User: The target is a bacterial asparaginase.

Target sequence: MRRIILITTGGTIEKTYDESTGELANRHSIVRKMLGRLRLEDTEVSILELMHKDSLLLTPFDRAKVVDVVRTFGAEDTAGETTGIVVLHGTDTLHETGELLFSSIPSPQLPIVLTGALRPYEMKKSDALQNLTEAIFAAGLLSPGVYCVAHGRVLPFPGVVKDRARGTFVRS

Starting antibody Fv: VH: QVQLQESGPELVKPGASVKISCKASGYTKFISFSSWVKQSNGKSLEWIGIIVPRSGMTNYNQKFKGKATLTVDQASSTAYMQLNSLTSEDSAVYYCVREFISDEFKEYWGQGTTLTVSS VL: DIVLTQSPSSIYASLGERVTLTCKASQDVSFYLNWFQQKPGKSPKTLIYRAENLYDGVPSRFSGGGSGQDYSLTISSLEFEDIGIYYCLQDQDVPWTFGGGTRLEIK

The two are predicted to dock like this:
Amino acid sequence: MRRIILITTGGTIEKTYDESTGELANRHSIVRKMLGRLRLEDTEVSILELMHKDSLLLTPFDRAKVVDVVRTFGAEDTAGETTGIVVLHGTDTLHETGELLFSSIPSPQLPIVLTGALRPYEMKKSDALQNLTEAIFAAGLLSPGVYCVAHGRVLPFPGVVKDRARGTFVRS
Amino acid sequence: QVQLQESGPELVKPGASVKISCKASGYTKFISFSSWVKQSNGKSLEWIGIIVPRSGMTNYNQKFKGKATLTVDQASSTAYMQLNSLTSEDSAVYYCVREFISDEFKEYWGQGTTLTVSS
Amino acid sequence: DIVLTQSPSSIYASLGERVTLTCKASQDVSFYLNWFQQKPGKSPKTLIYRAENLYDGVPSRFSGGGSGQDYSLTISSLEFEDIGIYYCLQDQDVPWTFGGGTRLEIK
């Protein structure tokens, strides 16, 4: 049985269209809907809703919250039952949180995987379901470390950045 | 279920310091972020600050920076707020507010600690 | 600091009546608006988080709504136990700030 902790922080991957305002808003219910579309054998996913913020609004304090939760749920403990941790995060500053995780947890005992989306799930050609699926799968298989998983790639920290011209993540 | 118990009422002299505690019963491996709120005159509410328990990182309302110091003892599941250089303006009810991270939103308020700074 | 202005300051209403409280922020708080109830001599109790989400154990007659700078709390059918003071809180930006409260009484 693989046990995945899914920590949600917000970002486009969690956004849904709000018909009352005509705007996209961060709503945690879309994550559960996406998970409901997945067939995950021998896999248990536990959702921890930490915050619902655009990554451009995240403060150093908000990133410290992510680090504390990741450490608490077994990133440093050898006796933990958790197989891996996935952090859903807005793509614009995902690298800042990834670098902080890497520097703050020098000897992780499990894979820590960050992912996000450029297009919300409800949009045609969205990358949200793809990236969520890839991150959960990778978190059950990768060696201990901090990674960005998106768009069919696994990128180990340190040195992951968003390439805005390509609309994806790269190593610098 | 989680219950928060704050330390009891305090009567102190101007210039003194006080340390208010907020102990969670039923605490296990769940992480909690601890905030403190001041209520003056039975109505006016002010957020003092918040602490992340493992790193000890804090975020203070600028108004209380230097006045309040937040700490956490993870082993006893107790959050603390120390108030320094007390004046009559510090007389209020102080609440701890703790958010426990789980698969459901869980937020608990302490019963409040009445602080009286006498002349 | 973001200022939250609650209105009205007091409401007198009958049992079973629909009651609406408002909270106006001095700037856009993007749904980072929460509601609390405080009964006399008691600590505050969370009712609504993130503008519209009902906290566990809160009766379904309570609902939250709004966006941008304008938010509301509605009690669809007033019950005797709803007497107290209602506060809004924004947690969009530090320092987090509270409204001045709306006192709800039953006539």

Model: All structures and outcomes discussed here are a model's predictions, plausible but unconfirmed by measurement.

User: Numbering each chain sequentially, what does the heavy-chain swap HC p.Ile50Leu do?

Model: HC Ile50, in CDR-H2, rests against target Phe61. The swap is predicted to weaken binding. Leucine still meets Phe61, but contacts elsewhere with target Val69 and Arg27 disappear. Its different branching may alter how the antibody sits.

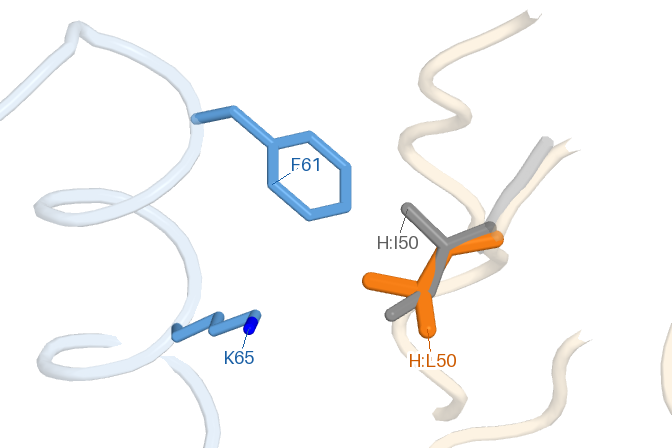
HC p.Ile50Leu beside target Phe61 and Lys65, with the old side chain gray, the new one orange and target residues blue. These views use one predicted model apiece and draw its polar contacts as dashes; the description keeps to bonds found in a majority of the models.

User: What about HC p.Val52Trp?

Model: HC Val52, in CDR-H2, touches Phe61 and Asp68 on a target helix. This design underperforms the starting one in silico. Tryptophan adds target Ala64, but the antibody shifts, and HC Ile31 and Phe33 lose some packing. The ring is probably too bulky here.

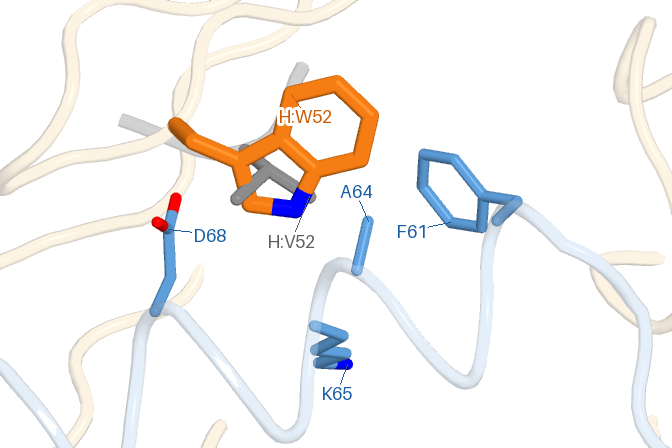
HC p.Val52Trp with target Phe61, Ala64, Lys65 and Asp68.

User: And HC p.Phe33Asp/p.Arg54Thr?

Model: HC Phe33, in CDR-H1, lies against target Leu50 and Lys65. HC Arg54, in CDR-H2, contacts target Asp68, Arg71 and Thr72 and forms a salt bridge with Glu76. The design is predicted to bind far more weakly. Aspartate trades the ring's packing for a salt bridge to Lys65, while threonine loses Thr72 and Glu76. Lost nonpolar contact may be responsible, though neither swap is isolated.

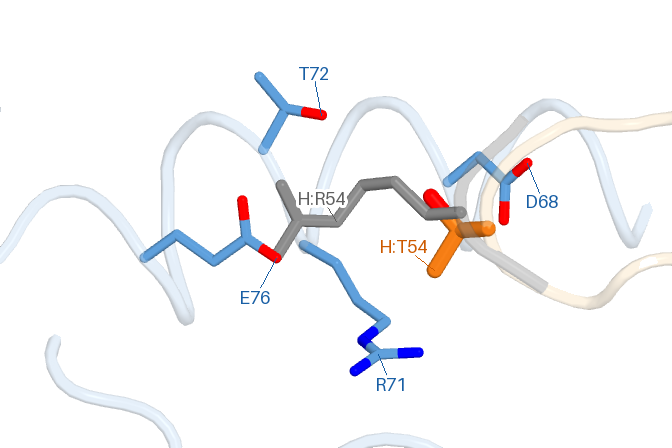
HC p.Arg54Thr with target Asp68, Arg71, Thr72 and Glu76.

User: On the light chain, how does LC p.Phe31Trp fare?

Model: LC Phe31, in CDR-L1, touches target Ala25. Predicted binding is about the same, so the starting design remains the incumbent. Tryptophan also reaches target Asp18 and Arg27, but covering these charged residues apparently adds little.

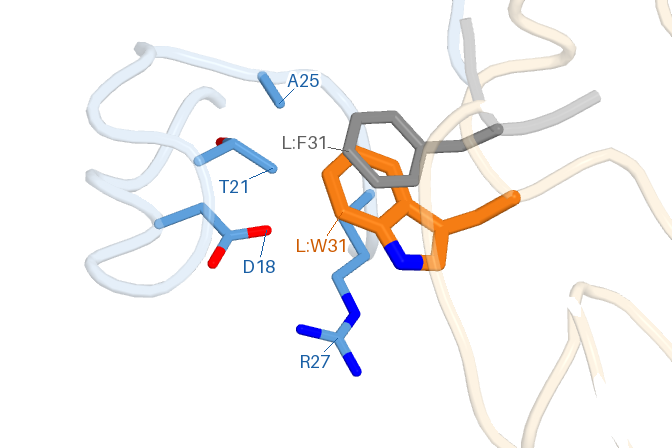
LC p.Phe31Trp near target Asp18, Thr21, Ala25 and Arg27.

User: What happens with HC p.Arg54Leu?

Model: HC Arg54 pairs with target Glu76 while lying near the positive target Arg71. The swap is predicted to strengthen binding, and this design becomes the incumbent. Leucine keeps the backbone hydrogen bond to target Asp68 and packs against Asp68 and Arg71. Elsewhere, LC Arg50 gains a salt bridge to target Glu49. Relieving charge repulsion while preserving packing plausibly outweighs losing Glu76.

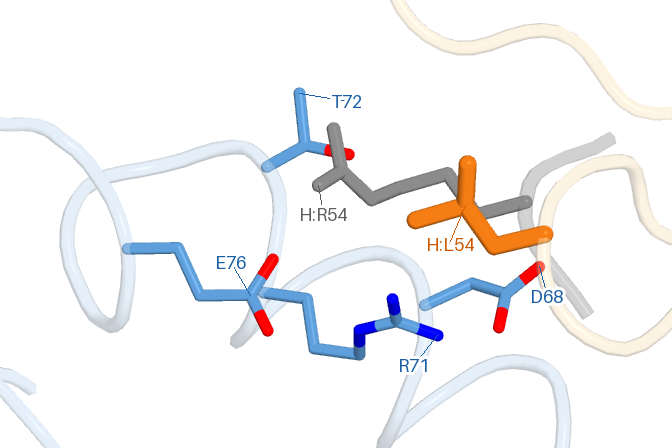
HC p.Arg54Leu with target Asp68, Arg71, Thr72 and Glu76.

User: What does HC p.Ser55Pro do to that incumbent?

Model: HC Ser55, in CDR-H2, only grazes target Ala64, Asp68 and Arg71. The swap is predicted to weaken binding greatly. Proline reaches target Val67, but HC Ile101 leaves target Val69 and the LC Arg50 salt bridge breaks. Proline's constrained backbone and missing amide hydrogen may suit this loop poorly.

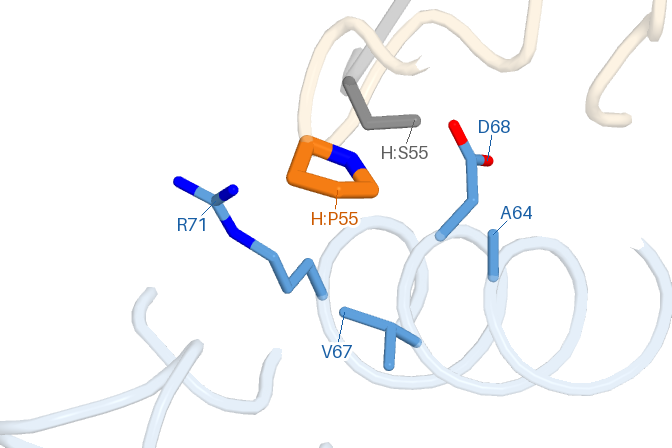
HC p.Ser55Pro near target Ala64, Val67, Asp68 and Arg71.

User: How about HC p.Phe33Ile?

Model: The HC Phe33 ring spans target Leu50, in a loop, and Lys65, on the helix. The design underperforms the incumbent in silico. Isoleucine retains only Lys65. Aspartate also loses Leu50, suggesting that bridging loop and helix takes the ring's reach.

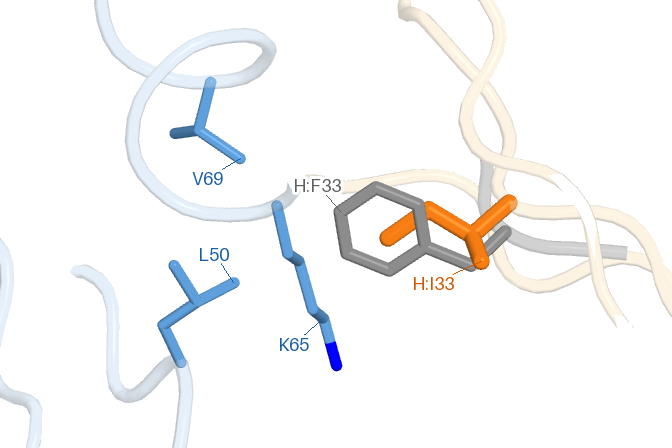
HC p.Phe33Ile with target Leu50, Lys65 and Val69.

User: And HC p.Val52Leu?

Model: In the incumbent, HC Val52 contacts target Phe61, Lys65 and Asp68. This design is predicted to bind more tightly and takes over as incumbent. Leucine keeps Phe61 and Lys65 and exchanges Asp68 for Ala64, although HC Ile101 loses target Leu50. It probably fills this largely nonpolar patch better than valine, without tryptophan's bulk.

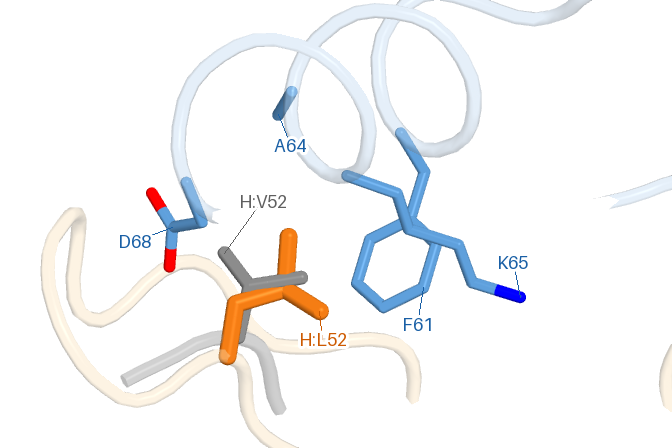
HC p.Val52Leu with target Phe61, Ala64, Lys65 and Asp68.

User: What comes of HC p.Ile31His/p.Leu52Gln?

Model: HC Ile31, in CDR-H1, sits against target Asp68, Val69 and Thr72, while HC Leu52 covers target Phe61, Ala64 and Lys65. In silico, the pair underperforms by a wide margin. Histidine finds no stable contact. Glutamine keeps leucine's partners and adds hydrogen bonds to the target backbone, but HC Phe33 loses its packing. Either the loosened CDR-H1 or the cost of burying a polar amide could explain this.

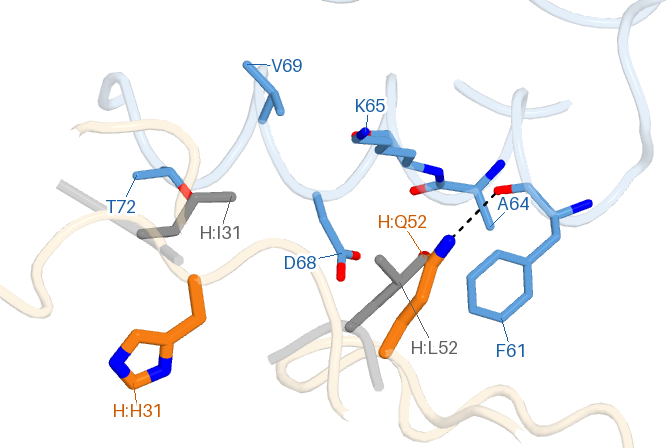
HC p.Ile31His/p.Leu52Gln with target Phe61, Ala64, Lys65, Asp68, Val69 and Thr72.

User: What about HC p.Asp103Asn?

Model: HC Asp103, in CDR-H3, just brushes target Arg32, Ile47 and Leu48. Predicted binding is essentially unchanged, and the incumbent stays. Asparagine skims Ile47 and Leu48, so the charge seems unimportant at this marginal contact.

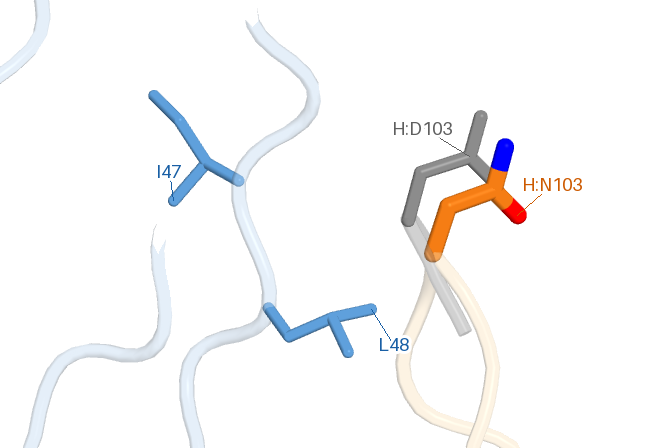
HC p.Asp103Asn near target Ile47 and Leu48.

User: How does HC p.Pro53Phe turn out?

Model: HC Pro53, in CDR-H2, has only a glancing contact with target Asp68. The design is predicted to bind more weakly. Phenylalanine hardly engages Asp68 either, while CDR-H3 gains target Leu48 and Leu50 through HC Phe105 and loses Val69 through HC Ile101. These contacts do not clearly explain the result; proline may help shape its loop.

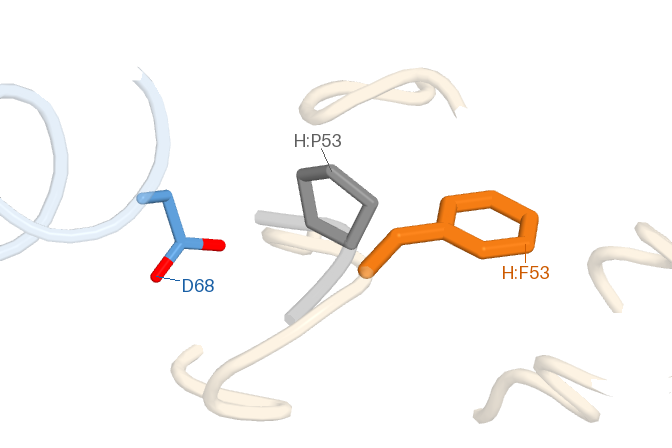
HC p.Pro53Phe beside target Asp68.

User: And HC p.Ile31Ser/p.Ser102Phe?

Model: HC Ile31 touches target Asp68, Val69 and Thr72, while HC Ser102, in CDR-H3, scarcely reaches target Ile47 and Leu48. This design outperforms the incumbent in silico and replaces it. The antibody shifts, with HC Phe102 lying against target Thr72, Phe73 and Glu76, and HC Ser31 touching Thr72 and hydrogen-bonding to Glu76. The small serine may leave room for the ring to cover the helix, but neither swap can be credited alone.

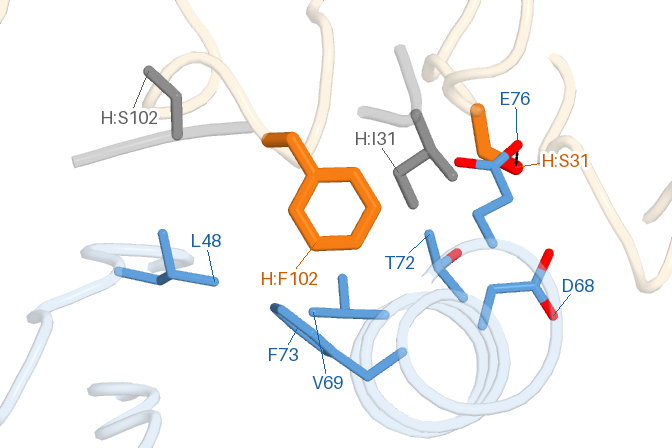
HC p.Ile31Ser/p.Ser102Phe with target Leu48, Asp68, Val69, Thr72, Phe73 and Glu76.

User: What does HC p.Phe105Arg do?

Model: HC Phe105, in CDR-H3, nestles among target Leu48, Glu49, Leu50 and Val69. The design roughly matches the incumbent in silico and is not kept. Arginine packs only against Leu50, hydrogen-bonds to its backbone and approaches the positive target Lys65. The new bond may offset the lost packing and added repulsion.

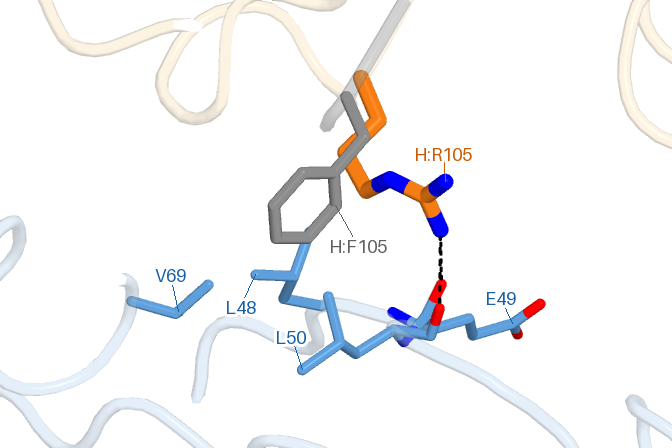
HC p.Phe105Arg with target Leu48, Glu49, Leu50 and Val69.

User: How about HC p.Ile101Ala?

Model: HC Ile101, also in CDR-H3, contacts target Val69 and Thr72. Modelled binding holds about level, so the incumbent stands. Alanine touches target Phe73 instead, and some packing elsewhere lapses. With HC Phe102 covering the helix next door, isoleucine's bulk may be dispensable.

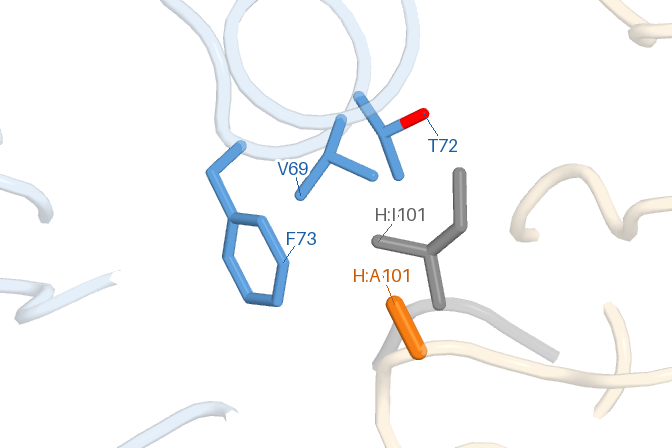
HC p.Ile101Ala near target Val69, Thr72 and Phe73.

User: And LC p.Asp93Asn?

Model: LC Asp93, in CDR-L3, forms a salt bridge with target Lys53. The swap is predicted to leave binding much as it is and is not carried forward. Asparagine hydrogen-bonds to the same loop lysine, which seems an adequate substitute.

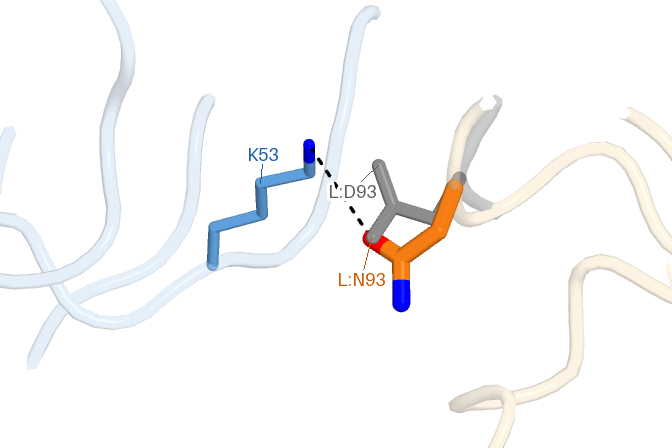
LC p.Asp93Asn beside target Lys53.

User: Which design is best overall?

Model: The incumbent, carrying HC p.Ile31Ser/p.Val52Leu/p.Arg54Leu/p.Ser102Phe. It is predicted to bind far more tightly than the starting antibody, and its interface is modelled with confidence.

Final sequence: VH: QVQLQESGPELVKPGASVKISCKASGYTKFSSFSSWVKQSNGKSLEWIGIILPLSGMTNYNQKFKGKATLTVDQASSTAYMQLNSLTSEDSAVYYCVREFIFDEFKEYWGQGTTLTVSS VL: DIVLTQSPSSIYASLGERVTLTCKASQDVSFYLNWFQQKPGKSPKTLIYRAENLYDGVPSRFSGGGSGQDYSLTISSLEFEDIGIYYCLQDQDVPWTFGGGTRLEIK

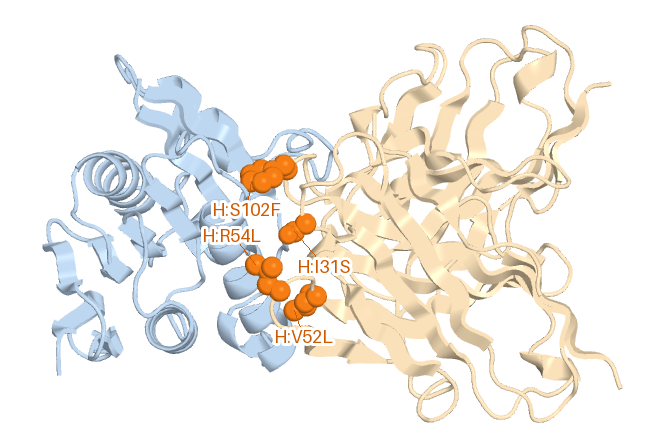
The whole final complex, with the target pale blue, the binder pale orange and side chains that differ from the start as orange spheres.

User: What does this target want from a binder?

Model: The predictions favor well-fitted, mostly nonpolar coverage of the target helix from Phe61 to Glu76. That means isoleucine at HC 50 against Phe61, a medium-sized leucine at HC 52 over Ala64, and an uncharged leucine at HC 54 beside Arg71. They also favor an aromatic ring at HC 33, bridging target Leu50 and Lys65, and the combination of a small hydrogen-bonding residue at HC 31 with an aromatic at HC 102, around target Thr72, Phe73 and Glu76.

HC 101, 103 and 105 and LC 31 and 93 tolerate the swaps tried, without predicted gain. The predictions argue against oversized rings at HC 52 or 53, proline at HC 55, shrinking HC 33 and placing positive charge beside target Arg71. They also suggest caution in trading packing for polar contacts at HC 33 and 52, although that evidence comes only from paired swaps.